# Nanobody substitutions against a MalT-like TPR protein

The target was a MalT-like TPR region domain-containing protein from Eubacteriales.

Target sequence: MSKIDEFEQKIIKHGMTDEDFLEYGKLLKRVRGNLLKRQHCYTTAIQFSDEYAEQAVKLIQYGLENFEDGWFSTYTSYLYIGHIYEKARNYRKAYESYLLAKDALELNREEYVNELSKDLLWVKLHIDSFCYSAELEDYYSCYLATDEFSRAFVNSEFRLAVANIIISLHHGRTDEAKRSLAIAKEICEPHYRGKLHSILAKHKYYESLNATPESITFVKSIQI

Starting nanobody, numbered sequentially along the chain: DVQLVESGGGLVQPGGSLRLSCAASGRNLRVETFGWFRQAPGKAREFVVAIDPFGRTYDAVSLEGRFTISRDNAKNTVYLQINSLRPEDTAVYYCASGFLEPGFGVANPDKYDYWGQGTLVTVSS

A model of the two together, with the target as the first chain:
Amino acid sequence: MSKIDEFEQKIIKHGMTDEDFLEYGKLLKRVRGNLLKRQHCYTTAIQFSDEYAEQAVKLIQYGLENFEDGWFSTYTSYLYIGHIYEKARNYRKAYESYLLAKDALELNREEYVNELSKDLLWVKLHIDSFCYSAELEDYYSCYLATDEFSRAFVNSEFRLAVANIIISLHHGRTDEAKRSLAIAKEICEPHYRGKLHSILAKHKYYESLNATPESITFVKSIQI
Amino acid sequence: DVQLVESGGGLVQPGGSLRLSCAASGRNLRVETFGWFRQAPGKAREFVVAIDPFGRTYDAVSLEGRFTISRDNAKNTVYLQINSLRPEDTAVYYCASGFLEPGFGVANPDKYDYWGQGTLVTVSS
Repeated sequence: MSKIDEFEQKIIKHGMTDEDFLEYGKLLKRVRGNLLKRQHCYTTAIQFSDEYAEQAVKLIQYGLENFEDGWFSTYTSYLYIGHIYEKARNYRKAYESYLLAKDALELNREEYVNELSKDLLWVKLHIDSFCYSAELEDYYSCYLATDEFSRAFVNSEFRLAVANIIISLHHGRTDEAKRSLAIAKEICEPHYRGKLHSILAKHKYYESLNATPESITFVKSIQI
Repeated sequence: DVQLVESGGGLVQPGGSLRLSCAASGRNLRVETFGWFRQAPGKAREFVVAIDPFGRTYDAVSLEGRFTISRDNAKNTVYLQINSLRPEDTAVYYCASGFLEPGFGVANPDKYDYWGQGTLVTVSS
């Protein structure tokens, strides 16, 4: 086992101090190439991020700041930061990180942009308290543009259904919203079981900006 | 270098339950995405469920939530819990792993670099 591997096993178990960042930086000098240095940072970070989320984010940021590389490791670094914050339920910081990942992709990587819209959509819904935004509708459209391997699973169908409830209500398409609600209830992710009504009902405080009377009546009538 | 060994297959009655195990060995297993696929005789390999390094699960819609993946990082083992078994669930079940690009193609078998040899599940009719 190399010295860097041994050090990584230590920080995976206990997290990182400021002294650990200095020592890790010295060990990374022996790694050939900035891509691999960045990979050491973000692949190690996610192995302790459940208990030490801010330290894990700091490690990925250290790799970004100290080891300049191309678009792929930049995208991956910000995507991992976004996932760490999302799992910690810090949706604002997750969203900011996902937007930075999107910036790294540029327009000529449309497949990756469409895939990333899955994460942007869900985090944006939480930030906006499940209210409509133009960004939500844009992310929804990009998510629908992904191939079958990106949408052929339960949490994809659930999240699309939830987003479509909000979009449909905004456009006064109450029958479509009812169909999407039925889907969302049937395939509800475990964390949201029994909570879907309370999540959607909270939006009556924000609906007056763009909602129709029909959609407001529907939201008030939802029973779970 | 990752090696995967499935176990727990066998003959079960309709409506029953079964838990499959996938023992993994290799370095940096925690950063791998793990998936379960199945292949019935004469059919293509089909996505069942996956779990990524962040603990997100990805369940095939067609399986109606009857399949649950979990991972035990301390034991380097991935599990597949199958409930409400039906005769059409008869297949060889494969464990797979790969360093997939986050959020990309987890249902695509071509994205997985390492595969187990499979374990047979037979649901009597």

All structures and binding outcomes here came from computational prediction, and none was measured.

1. The Tyr58→Ala variant was compared with the starting design, and its predicted binding was far worse. In the binder's CDR2, Tyr58 had rested against target Phe153; with alanine, no reliable binding position emerged. A methyl group probably could not replace the contact between the two rings.

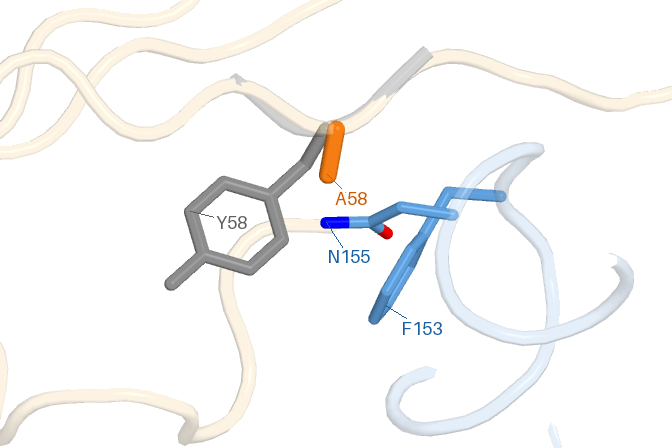
Tyr58→Ala near target Phe153 and Asn155, with the old side chain gray, the new one orange and target residues blue. Dashes in these pictures mark polar contacts in a single prediction; the discussion ignores those that don't recur across predictions.

2. Arg56→Phe/Gly103→Arg left the binder predicted to stick about as tightly as before. Phe56 lay against target His83 but lacked arginine's hydrogen bond to it and salt bridge to target Asp119. Arg103, in CDR3, formed both bonds and touched target Leu79, suggesting that one loop compensated for the other. The starting design was retained.

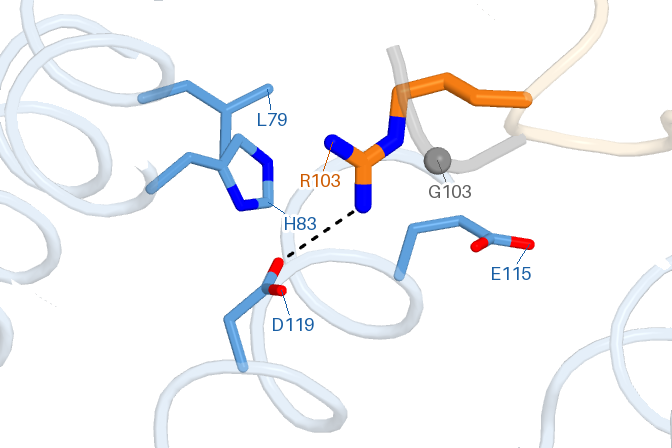
Gly103→Arg with target Leu79, His83, Glu115 and Asp119.

3. Gly103→Leu was a large predicted setback. Glycine had only grazed target Glu115 and Lys118, and the variant could not be placed with confidence. Leucine may have suited these charged surroundings poorly, or disturbed the shape of CDR3.

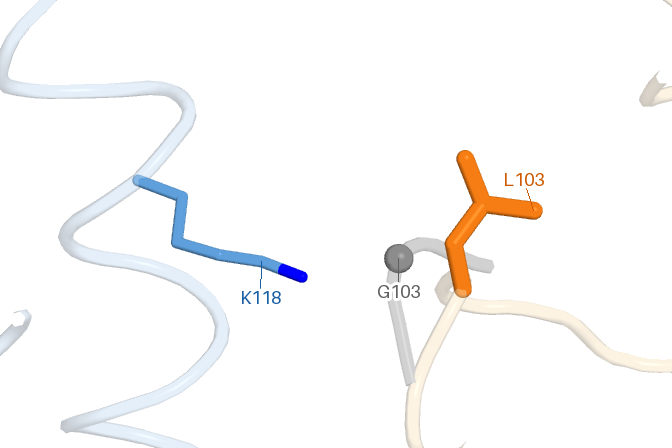
Gly103→Leu beside target Lys118.

4. The Thr57→Arg variant was a better binder than the starting design in the prediction. The binder shifted, and this CDR2 position traded a backbone hydrogen bond to target Asn155 for packing and a backbone-to-backbone bond with target Val154, a bond that binder Asp59 lost. Binder Arg56 and Tyr58 gained contacts with target Phe153 and Ala152, respectively. Arg57 formed no salt bridge, so the benefit plausibly came from reseating CDR2. The substitution was carried forward.

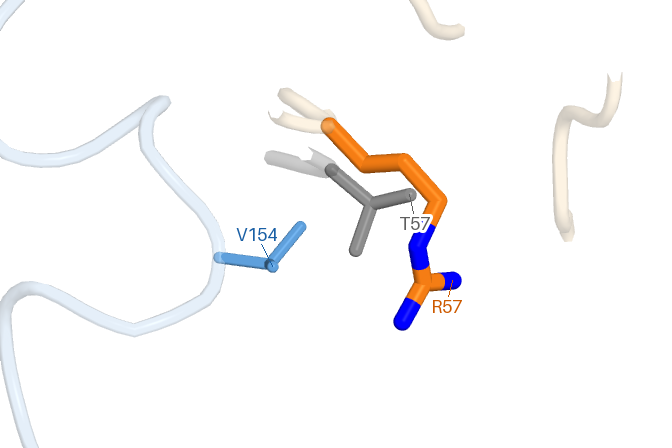
Thr57→Arg beside target Val154.

5. Arg27→His/Phe54→Gln lowered predicted affinity relative to the best design so far. In CDR1, His27 lost arginine's salt bridge to target Asp5. In CDR2, Gln54 still met target Ile46, Tyr80 and His83 and added a hydrogen bond to the histidine, but put a polar amide on a largely nonpolar patch. The binder also moved, shedding CDR1 hydrogen bonds to target Gln47. Either substitution could have been responsible.

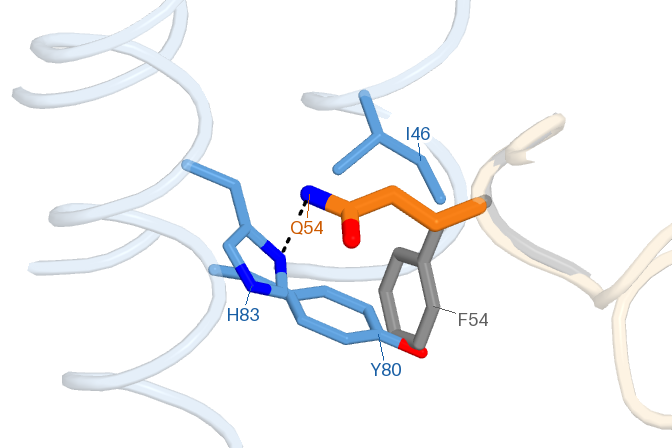
Phe54→Gln with target Ile46, Tyr80 and His83.

6. Arg27→Ile was harmful to predicted binding. Arginine's packing and salt bridge with target Asp5 disappeared, and isoleucine found no lasting partner. This single change suggested that a positive charge was useful near that acidic part of the target.

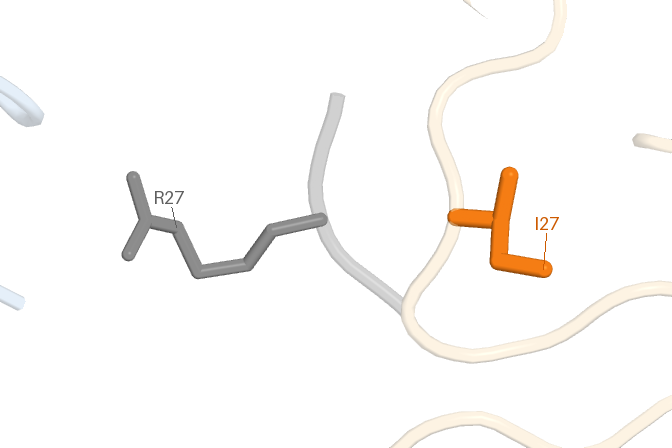
Arg27→Ile, with no target residue close enough to be drawn.

7. The Arg27→Lys/Val106→Pro variant was set against the best design so far, and its binding was predicted to be better. Lys27 kept the positive charge, though not the steady contact with target Asp5. In CDR3, Val106 had only brushed target Phe149, whereas Pro106 sat against target Phe153. Proline may have added nonpolar contact and stiffened the loop, but its effect was not isolated. Both substitutions were kept.

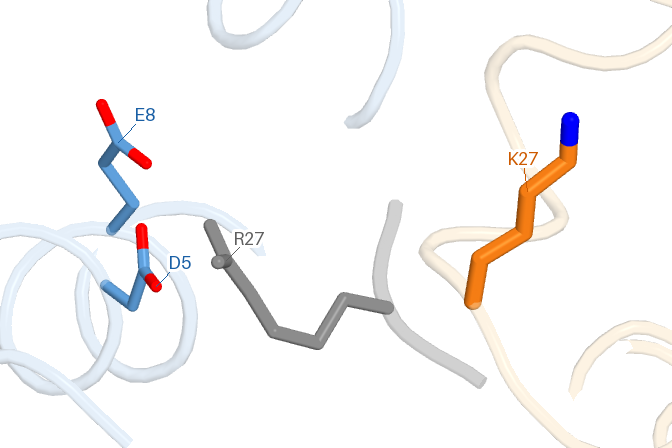
Arg27→Lys near target Asp5 and Glu8.

8. With Phe99→Leu/Phe104→Tyr, the binder was expected to stick far less tightly. In CDR3, Phe99 had touched target Thr43, and Phe104 had lain against target Glu111, Tyr112 and Glu115. Neither replacement held a stable contact, and binder Phe54 lost a backbone hydrogen bond to target Lys87. Leucine may have lacked the ring's reach, although the two effects could not be separated.

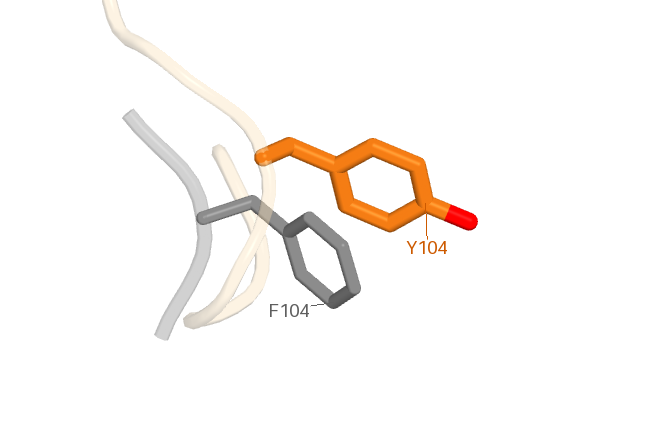
Phe104→Tyr, with no target residue within drawing distance.

9. Asp59→Tyr/Phe104→Tyr amounted to a large setback in modelled binding. In the best design so far, Asp59 again shared a backbone hydrogen bond with target Val154; Tyr59 touched that residue without the bond. Tyr104 kept only a glancing contact with target Tyr112. The bulkier residue 59 may have displaced the CDR2 backbone, but Tyr104, shared with the previous variant, was also suspect.

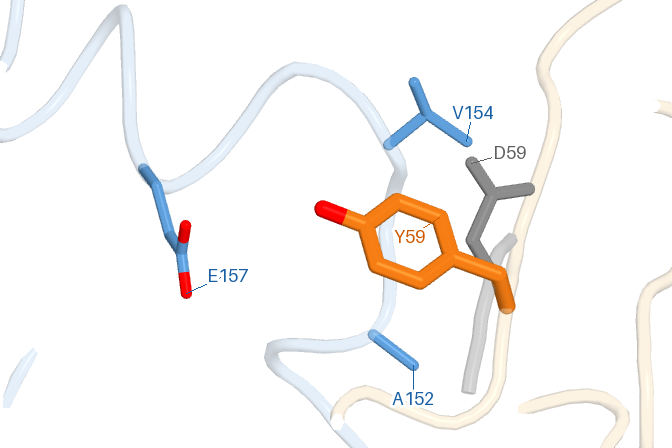
Asp59→Tyr with target Ala152, Val154 and Glu157.

10. The Tyr58→Ile variant was predicted to be a far worse binder than the best design so far. Tyrosine had contacted target Phe153, and isoleucine, like alanine, gave no dependable complex. Hydrophobicity alone therefore seemed insufficient, perhaps because a branched side chain could not reproduce a flat aromatic face.

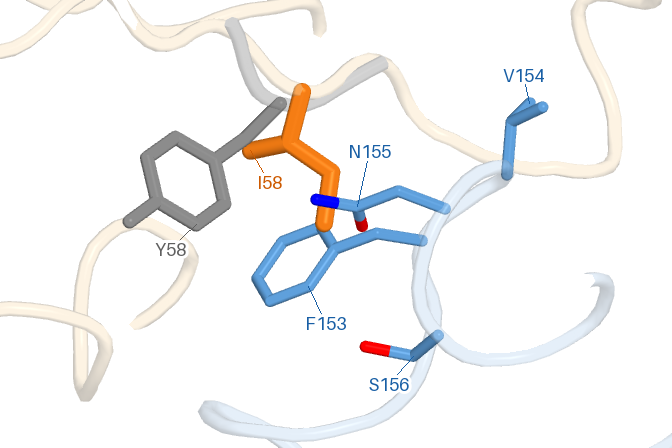
Tyr58→Ile with target Phe153, Val154, Asn155 and Ser156.

11. Phe104→His/Asn108→Met raised the binder's computed affinity. Phe104 had contacted target Glu111, Tyr112 and Glu115, and Asn108 had contacted target Phe149, yet neither new CDR3 residue engaged the target steadily. The backbone bond from binder Phe54 to target Lys87 was also lost. The contacts did not explain the gain, and neither substitution could be credited alone. Both were carried forward.

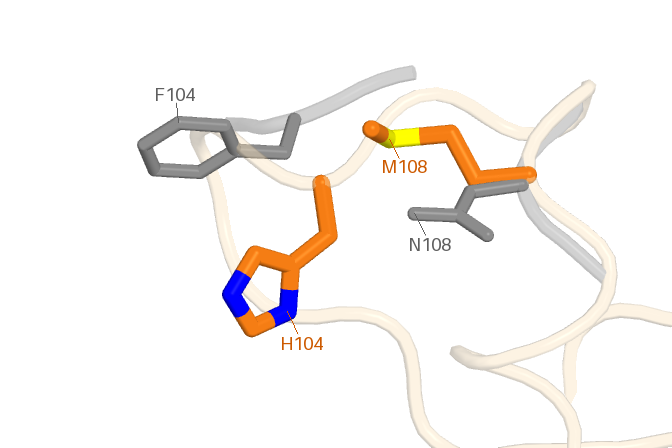
Phe104→His/Asn108→Met, with no target residue near enough to appear.

12. Arg56→Gly/Phe99→Leu was very harmful to predicted binding, and no convincing bound arrangement was found. Glycine removed a side chain that had hydrogen-bonded to target His83, leaned on target Phe153 and paired with target Asp119. Unlike in variant 2, no new arginine was available to compensate. Replacing binder Phe99, which had met target Thr43, may also have contributed.

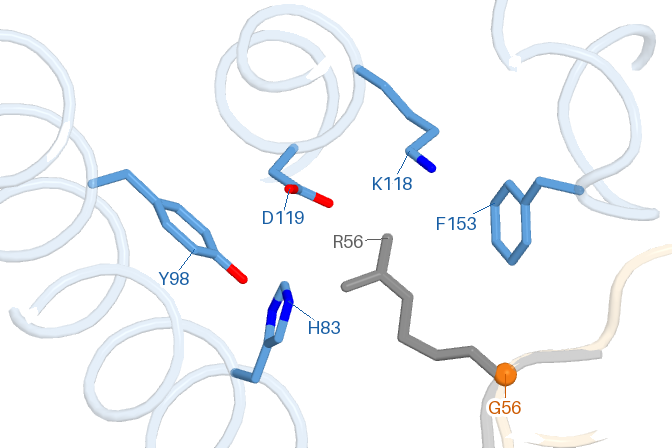
Arg56→Gly with target His83, Tyr98, Lys118, Asp119 and Phe153.

13. The Gly103→Ser variant was assessed against the best design so far, and its computed binding was far worse. Glycine had scarcely reached target Glu111 and Tyr112, whereas serine contacted that tyrosine and hydrogen-bonded to it. In CDR1, however, binder Arg30 lost its salt bridges to target Asp50 and Glu51. The local bond may have come at the expense of the fit elsewhere.

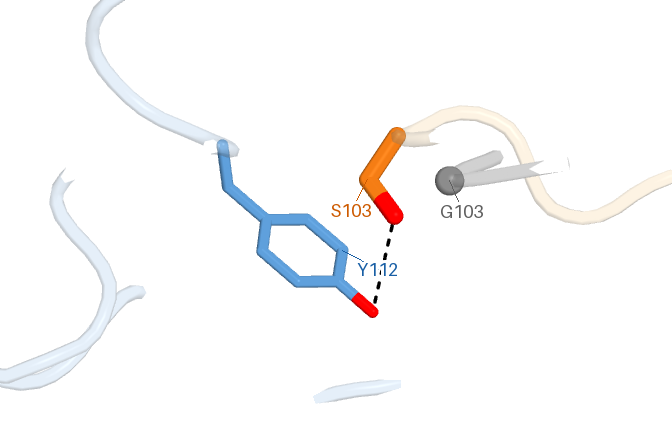
Gly103→Ser beside target Tyr112.

14. Val31→Met/Phe54→Leu made the binder hold the target far less tightly in the prediction. Val31 had nestled among target Thr43, Ile46 and Gln47, while the longer methionine reached target Gln39, Tyr42 and Thr43. Leu54 retained phenylalanine's partners and added target Leu79. The binder shifted, its Arg30 found new partners, and its Asn28 lost hydrogen bonds to target Gln9 and Gln47. Either substitution could have pushed CDR1 into a less favorable position.

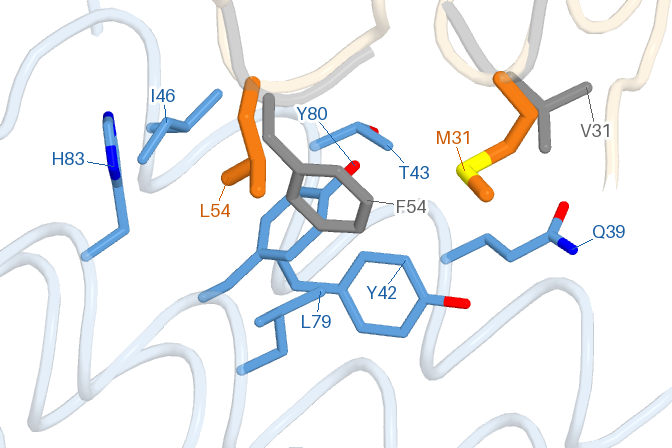
Val31→Met/Phe54→Leu with target Gln39, Tyr42, Thr43, Ile46, Leu79, Tyr80 and His83.

15. Phe54→Leu/Asp59→Phe was a major predicted setback, with no reliable placement on the target. Phe54 had covered target Ile46, Tyr80 and His83. Asp59 had touched target Val154 and, by this stage, shared a backbone hydrogen bond with target Ala152. Removing one ring and adding another may have disrupted CDR2 at two points, though neither change was tested alone.

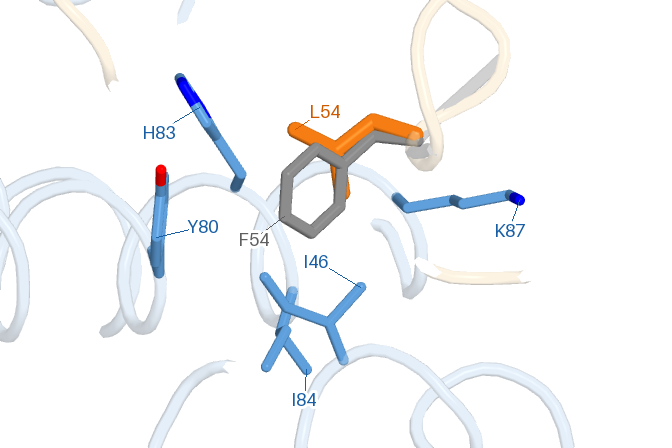
Phe54→Leu with target Ile46, Tyr80, His83, Ile84 and Lys87.

16. The Arg30→Pro/Ala107→Phe variant was modelled as a far worse binder than the best design so far. Pro30 still touched target Gln47 but lost arginine's hydrogen bond to that residue's backbone and its salt bridges to target Asp50 and Glu51. Binder Asn28 lost its hydrogen bonds too. Phe107 reached target Phe149, where alanine had made no steady contact. The damage to CDR1's polar network was a plausible cause, but was not isolated.

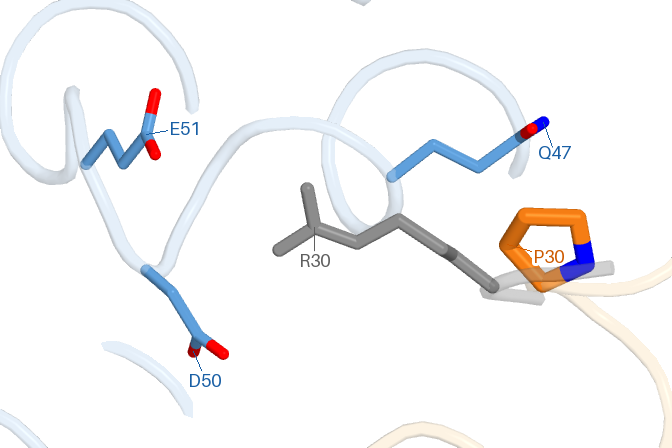
Arg30→Pro with target Gln47, Asp50 and Glu51.

17. Tyr58→Phe was essentially inconsequential for predicted binding. Phenylalanine lay against target Ala152 and Phe153 just as tyrosine had. Together with the alanine and isoleucine variants, this suggested that the ring mattered and the hydroxyl was dispensable. Tyr58 was retained.

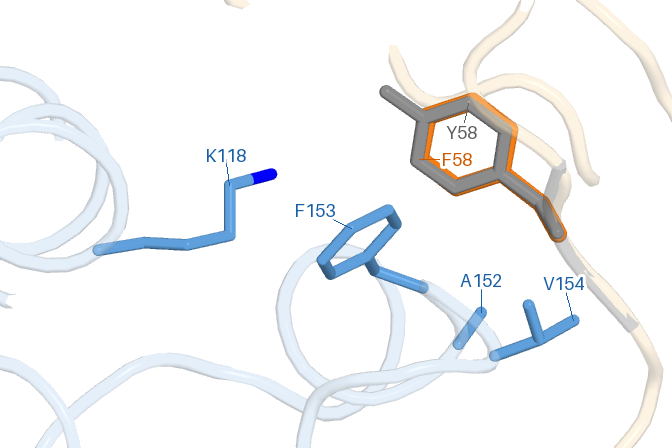
Tyr58→Phe with target Lys118, Ala152, Phe153 and Val154.

The best design overall carried Arg27→Lys/Thr57→Arg/Phe104→His/Val106→Pro/Asn108→Met. It was predicted to bind far better than the starting design, with a confidently modelled interface.

Final sequence: DVQLVESGGGLVQPGGSLRLSCAASGKNLRVETFGWFRQAPGKAREFVVAIDPFGRRYDAVSLEGRFTISRDNAKNTVYLQINSLRPEDTAVYYCASGFLEPGHGPAMPDKYDYWGQGTLVTVSS

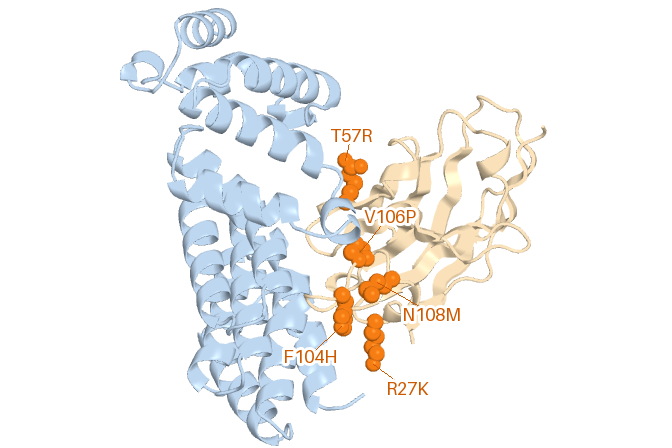
The final complex, with the target pale blue, the binder pale orange and side chains that differ from the start as orange spheres.

Overall, the predictions favored a binder whose CDR2 lay along target Ala152, Phe153 and Val154, with an aromatic ring at position 58 and backbone hydrogen bonds from Arg57 and Asp59. They also favored an arginine reaching target His83 and Asp119, supplied from binder position 56 or, in one variant, 103. Binder Val31, Phe54, Phe99 and Pro102 provided nonpolar cover for the helical surface around target Thr43, Ile46 and Tyr80, although none was varied alone. In CDR1, the preferred pattern was a positive residue at 27, hydrogen bonds from Asn28, and Arg30 facing target Asp50 and Glu51. Binder His104, Pro106 and Met108 were supported only as members of pairs.

The predictions argued against a nonaromatic residue at binder position 58, isoleucine at 27, and leucine or serine at 103. Paired substitutions also cast doubt on aromatic residues at 59, tyrosine at 104, glycine at 56, proline at 30, methionine at 31, and removal of the rings at 54 and 99. New local contacts often failed to help when established ones were lost elsewhere.